# Shaping a minibinder for a minor capsid protein

Our target was the minor capsid protein from Lactobacillales.

Target sequence: MRIKLPPKQAFPHSITIKQLDDTDIWDKDSYKEEIILNTVRFDEGYNFRRQGVNSTEEMPNSLITMFKKYNSNMPTFSTKDIVNWRNREYAIVTVIPYYLDSSEIIGYELEVK

Starting binder: NEDEEALKWFEEYLEEIAKIEGLEEEAEEVKKELEEVRKNGNPFYKLIRAYFKIIKLVEKRKR

Co-folded model of the target and the binder:
């Protein structure tokens, strides 16, 4: 039996990613071309009561879920990346890969605040 | 709207994943998370995580 990924309909949201351009040493605030991901799931009700974490300033408040199959332009994410969703900016706190097996990453969860 | 289409997909596909021997508990977790989304408007990520656990276990069996 070949098990299906969640359908595209589970990922109806669009976000914009800004990444710092480290190759421009003359302008430390230079960003790469913005990346638009059109097939993600943005969840604002992400539970930020994680075991062993007590600071609300450092806790993520939202989770972004995505699969590479639906987002062929997906970049390599970094905790310095800025996500824009519905005119709000979020910082990536944690990048969590989805492994199909020990060697193949097929998607990500991004914890953002 | 778009969430309704996704929820219907999971509900229909749950009938197929519930037939997988040895994954009855995992299939029940997906059913539970589906019900939480419909009843309480819970965020989708728990449903997606529960479903992905099944994907991983099925793929592991193919090896």
């Amino acid at each position: 039996m070949r098990i299906k990924l969640p359908p595209k309909q589970a990922f109806p949201h669009s976000i914009t990613i800004k990444q710092l351009d480290d190759t421009d040493i003359w302008d430390k605030d230079s960003y790469k071309e913005e990346i638009i991901l059109n097939t993600v799931r943005f969840d604002e009700g992400y539970n930020f009561r994680r075991q062993g974490v007590n600071s609300t300033e450092e806790m993520p408040n939202s989770l972004i879920t995505m699969f590479k199959k639906y987002n062929s332009n997906m970049p390599t994410f970094s905790t310095k990346d800025i996500v824009n969703w519905r005119n709000r900016e979020y910082a990536i706190v944690t990048v969590i890969p989805y492994y199909l097996d020990s060697s193949e990453i097929i998607g990500y969860e991004l914890e953002v605040k | 709207n778009e969430d309704e289409e996704a929820l219907k997909w999971f509900e229909e596909y749950l009938e197929e994943i519930a037939k997988i021997e040895g994954l009855e508990e995992e299939a029940e977790e997906v059913k539970k998370e589906l019900e939480e989304v419909r009843k309480n408007g819970n965020p989708f990520y728990k449903l997606i995580r529960a479903y992905f656990k099944i994907i991983k276990l099925v793929e592991k069996r193919k090896r």

Every structure here was predicted, and every verdict on binding was computed from those structures rather than measured.

## The binder's ends and the target's N-terminus

We began with E to I at binder position 2 and Y to Q at position 13. E2 had rested on target P12, while Y13 lay against target M1, I3 and K4, hydrogen bonding to the K4 backbone. The mutant scored level with the start, which remained the best design so far. I2 still met P12, but Q13 only grazed target R2. New packing elsewhere may have compensated.

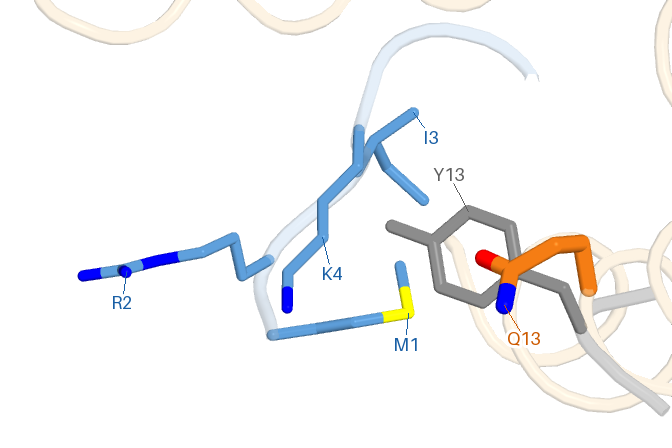
Y to Q at binder position 13 near target M1 to K4, with the old side chain gray, the new one orange and target residues blue. Dashes in these pictures mark polar contacts in a single prediction; the text follows the consensus of the predictions, so the two can differ.

Next came K to M at position 62 and R to K at position 63. K62 had sat near the like-charged target R2, and R63 had brushed target D101. By the model, binding was about as likely as before. M62 packed against M1 and R2, and K63 formed a salt bridge with D101, yet this sensible chemistry brought no net gain.

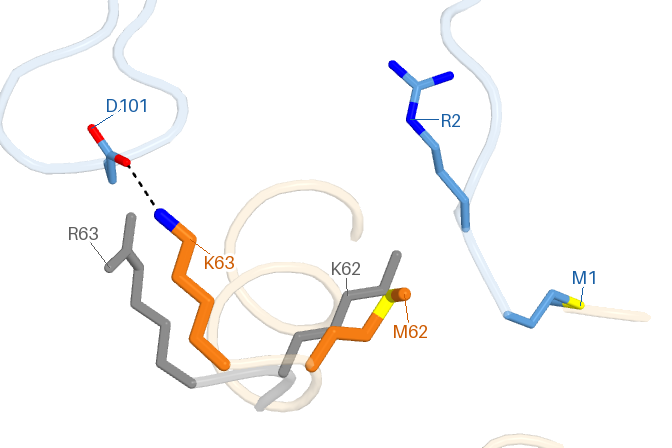
K to M at 62 and R to K at 63, with target M1, R2 and D101.

## The central surface and its rim

Now consider Y to N at position 45 with I to T at position 55. Y45 had covered target D43, Y46 and L63, and I55 had touched target I3 and L5. This mutant scored below the best design so far. N45 made several new hydrogen bonds, while T55 lost L5. Polar groups pay to shed water, so those bonds may not have made up for the lost hydrophobic surface.

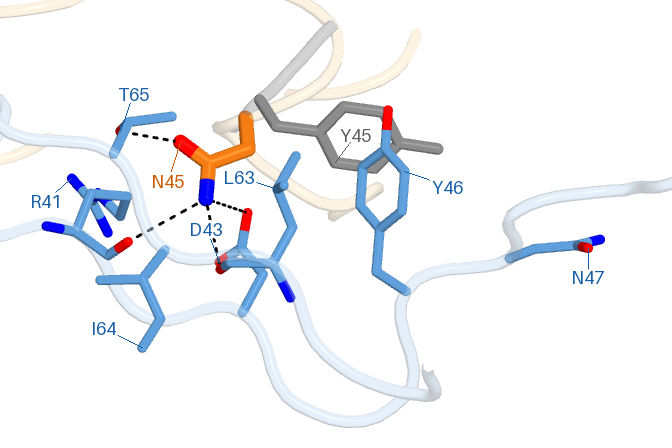
Y to N at 45, among target residues including R41, D43, L63 and T65.

Another mutant combined F to Y at position 10, which lay on target P6 and P7, with R to L at position 63, near target D101. The model judged it less likely to bind. Y10 kept both prolines, and L63 had no stable partner. The added hydroxyl or the lost charge could have mattered, but the contacts did not settle it.

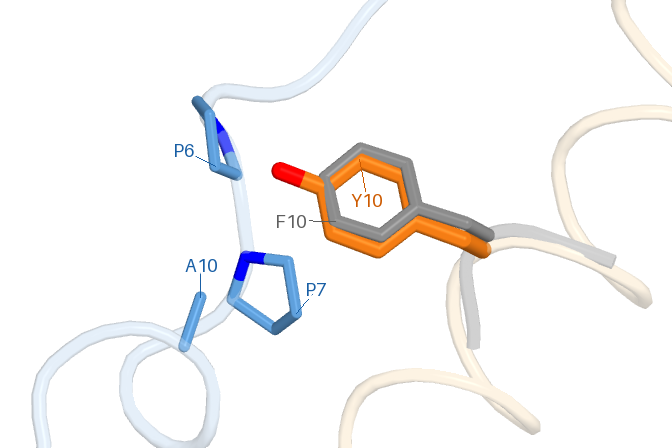
F to Y at 10, with target P6, P7 and A10.

Then we had E to Q at position 16, which skimmed target M1, and F to M at position 44, which packed on target A10 and R41. The score hardly moved. Q16 stayed peripheral, and M44 kept both packing partners, though not the backbone hydrogen bond to target D43. Flexible methionine apparently could stand in for the ring here.

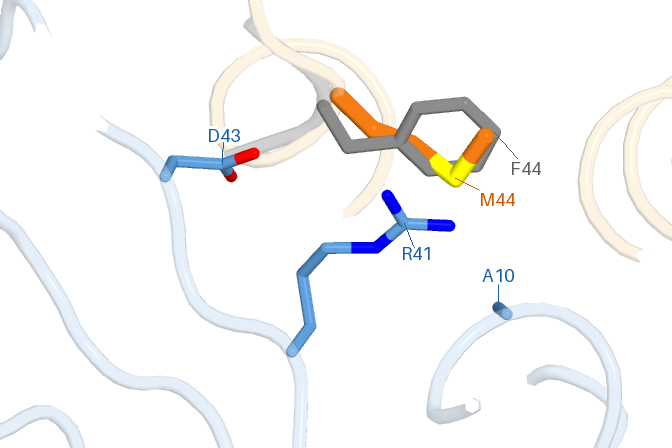
F to M at 44, with target A10, R41 and D43.

Take R to T at position 49 and F to Y at position 52. R49 had formed a salt bridge with target E109, and F52 had nestled among target F67, Y98, Y99 and I106. The pair scored below the best design so far. T49 lost the bridge, while Y52 gained a hydrogen bond to the Y99 backbone but left F67. Either loss might have outweighed the new bond.

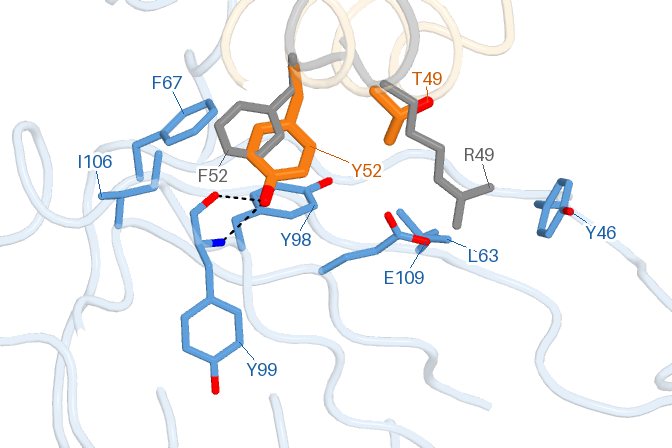
R to T at 49 and F to Y at 52, with target residues including F67, Y99 and E109.

Y to F at position 13 came with I to R at position 20, both of which had touched target M1, with Y13 also reaching I3 and K4. Binding became less likely, by the model. Neither new residue held a lasting contact. Since glutamine had been tolerated at 13, I would suspect the charge at 20, beside a hydrophobic methionine, though it was never tested alone.

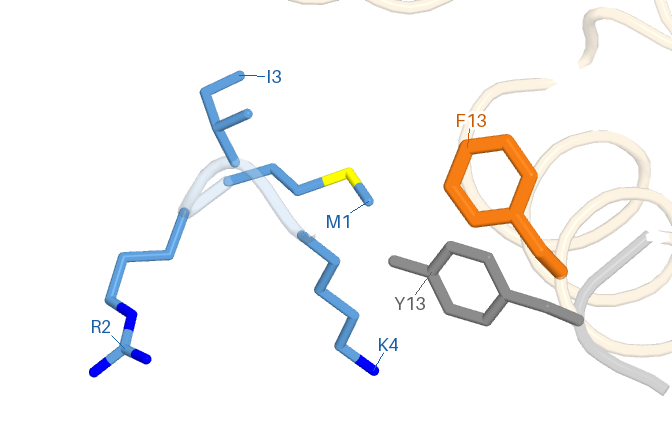
Y to F at 13, with target M1 to K4.

What about N to R at position 42 and K to R at position 56? N42 had no regular partner, and K56 just reached target Y99. This mutant scored above the start and became the best design so far, carrying both mutations forward. R42 grazed target E44, and R56 grazed target Y99 and L100. Longer reach or charge attraction may have helped, but such faint contacts explained little.

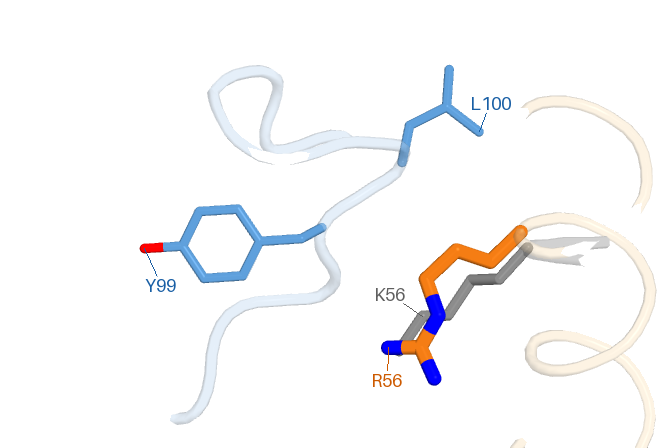
K to R at 56, with target Y99 and L100.

## Along the binder's third helix

On that new background came Y to H at position 45, which packed on target D43 and L63, and I to M at position 55, which touched target I3 and L5. The result scored below the best design so far. H45 added a hydrogen bond to D43, and M55 added target L100. Once again, a smaller, more polar residue at 45 may have cost more than its bond returned.

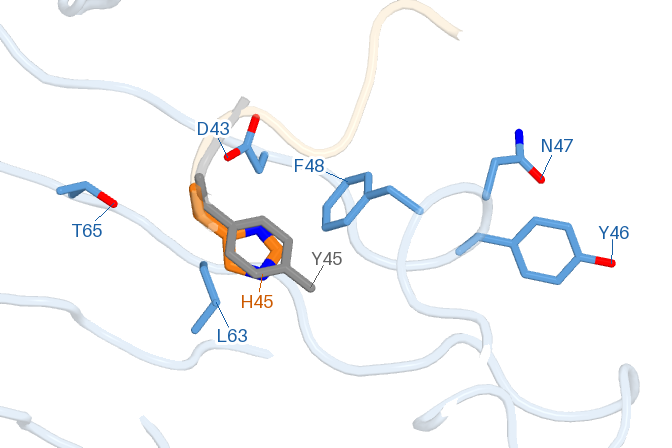
Y to H at 45, with target residues including D43, Y46 and L63.

The following mutant had R to Y at position 49, the partner of target E109, and K to Y at position 62, which lightly touched target M1 and R2. It was far less likely to bind, by the model. Both tyrosines made only glancing contacts, and binder F52 lost target Y99. Both substitutions at 49 had now broken the salt bridge and scored lower, suggesting that the charge mattered.

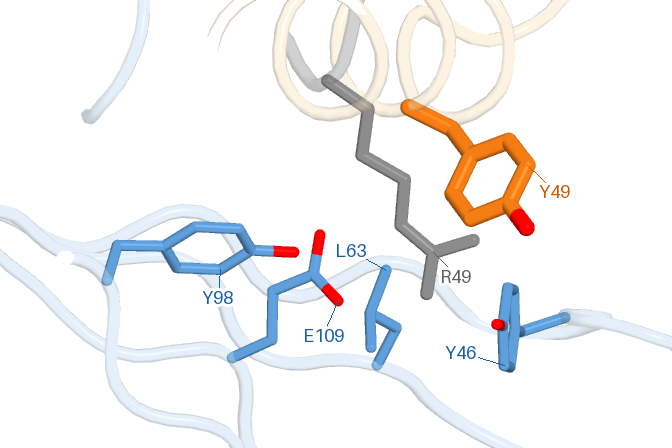
R to Y at 49, with target Y46, L63, Y98 and E109.

Then came Y to K at position 45 and E to I at position 59. The old residues had packed on target D43 and L63, and on target L100, respectively. The score fell far below that of the best design so far. K45 formed no salt bridge with D43 and stopped packing on it, while I59 reached target I3, L100 and D101. Losing the tyrosine was the common thread in the mutants at 45, making it my main suspect.

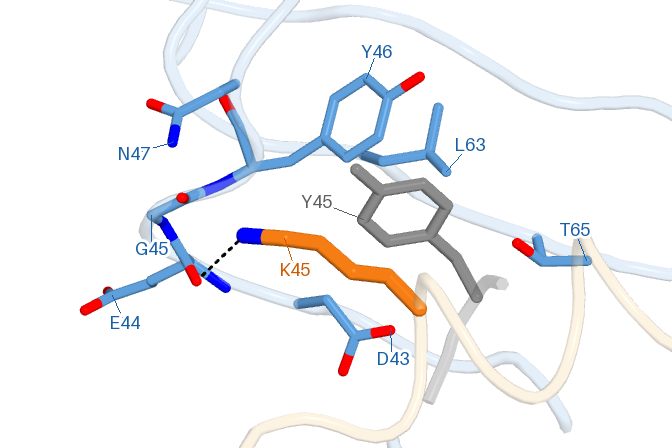
Y to K at 45, with target residues including D43, Y46 and L63.

F to M at position 44 returned, now with R to S at position 56. F44 had covered target A10 and R41, and R56 had brushed target Y99 and L100. The model rated binding much less likely. M44 kept only R41, and S56 still skimmed the same pair. Methionine's earlier tolerance pointed toward the loss of arginine, although the background differed too.

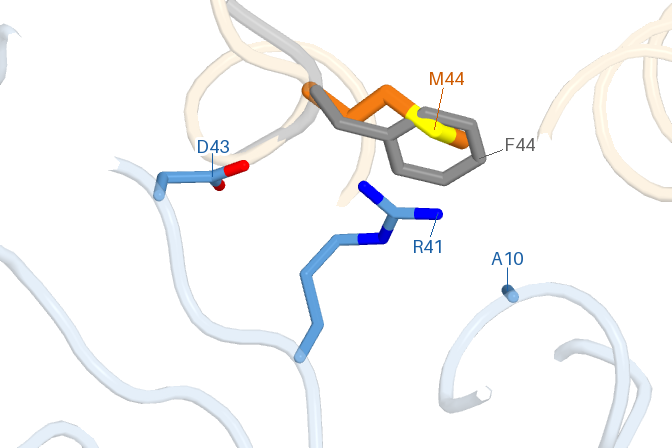
F to M at 44, beside target A10, R41 and D43.

## Around target Q9 and A10

Here the mutations were A to I at position 6, which sat against target Q9 and A10, and F to L at position 44, which shared A10 and touched R41. The mutant scored far below the best design so far. The binder shifted, I6 lost Q9, L44 lost A10, and binder Y13 let go of target K4. A branched side chain may have crowded a spot suited to alanine.

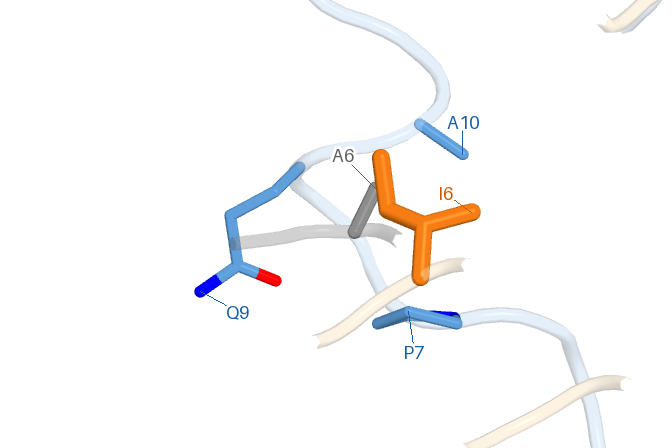
A to I at 6, with target P7, Q9 and A10.

Nearby, we saw E to D at position 5, which leaned on target Q9, and F to Q at position 10, which lay on target P6. By the model, this mutant was less likely to bind. The binder moved again: D5 scarcely reached Q9, Q10 had no steady partner, and binder D3 lost its salt bridge with target R41. A shorter acid and a missing ring plausibly loosened the first helix.

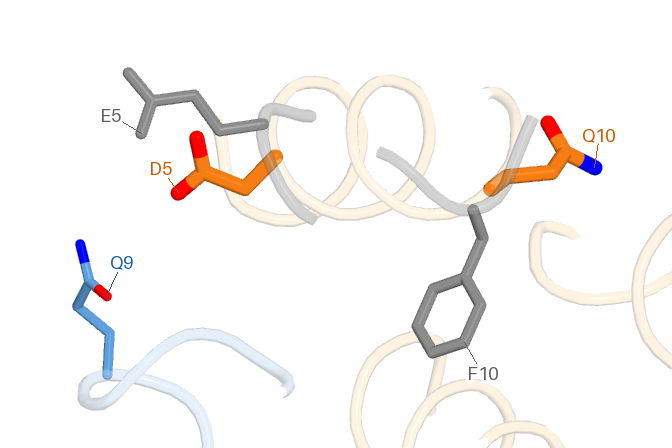
E to D at 5 and F to Q at 10 near target Q9, with the old binder laid onto the new pose.

## The target's N-terminal stretch and prolines

Next was G to S at position 41, a loop residue with no consistent contact, together with K to Q at position 62, at the fringe of target M1 and R2. This pair scored above the best design so far, and both mutations were kept. S41 still had no partner, but Q62 packed on M1 and hydrogen bonded to its backbone. Methionine had also removed the charge without a gain, so the amide's bond was a plausible contributor.

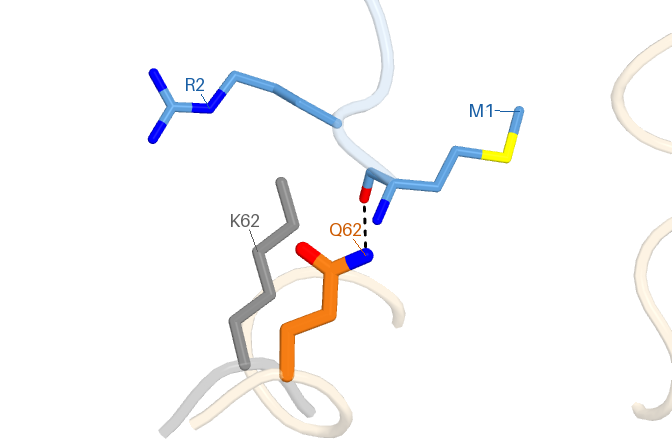
K to Q at 62, with target M1 and R2.

That design then received I to L at position 55 and E to V at position 59. I55 had touched target I3 and L5, while E59 packed on target L100 and formed a salt bridge with target R2. The model found the mutant more likely to bind, so it became the best design so far. Both new residues packed on I3 and L100, and V59 also met target D101. Shared hydrophobic packing apparently outweighed the lost bridge, though neither mutation could claim sole credit.

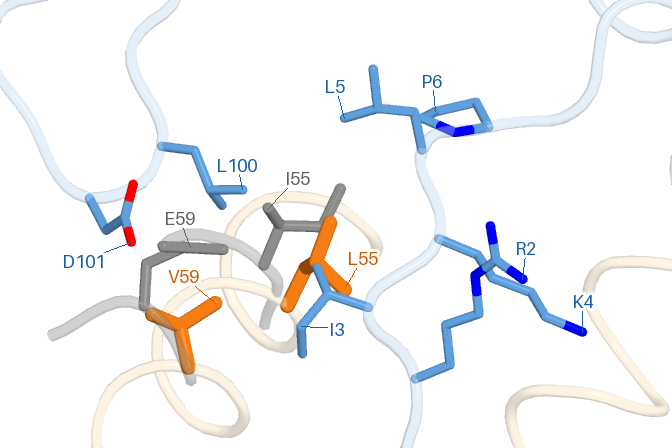
I to L at 55 and E to V at 59, with target residues including R2, I3, L5, L100 and D101.

Consider now F to L at position 10, which spanned target P6, P7 and A10, and P to K at position 43, which rested on target D43. This mutant scored far below the best design so far. The model could not place the binder reliably, leaving no new contacts to interpret. Losing either the aromatic ring or the proline's rigidity might have been responsible.

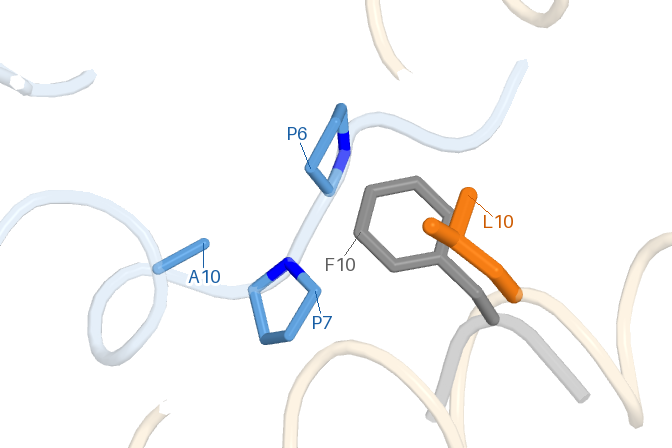
F to L at 10, with target P6, P7 and A10.

## What this target wants from a binder

The best design overall carried S41, R42, L55, R56, V59 and Q62. It scored far above the start, with a confidently predicted interface.

Final binder: NEDEEALKWFEEYLEEIAKIEGLEEEAEEVKKELEEVRKNSRPFYKLIRAYFKILRLVVKRQR

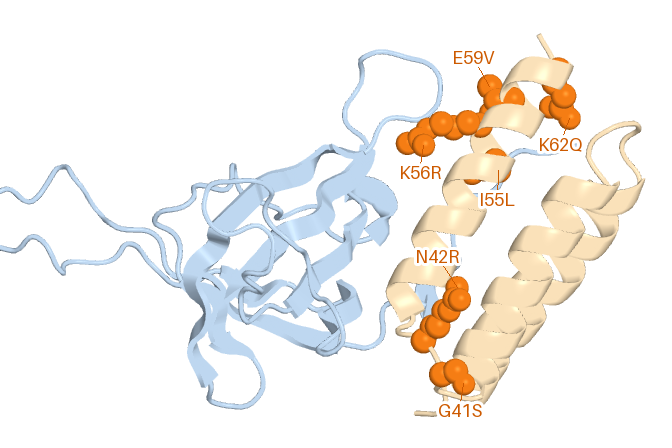
The final complex, with the target pale blue, the binder pale orange and side chains that differ from the start as orange spheres.

Mutations came in pairs, so take single positions with some caution. The predictions favored an aromatic core: binder F10 on target P6 and P7, Y45 over target D43 and L63, and F52 among target F67, Y98 and I106. Binder W9, I48 and Y51 also packed at the interface but were never varied.

Beside that core, they favored aliphatic L55 and V59 against target I3 and L100, and a neutral amide at 62 for the target's M1 backbone. They also favored arginine at 49, facing target E109, and at 56, which in the final model hydrogen bonded to the target's Y99 backbone. Positions 13 and 44 each tolerated a substitution in one setting.

The changes to avoid, by these predictions, were bulk at 6, charge at 20, loss of either of those arginines, and replacement of the rings at 10, 45 or 52, even when the exchange offered extra hydrogen bonds.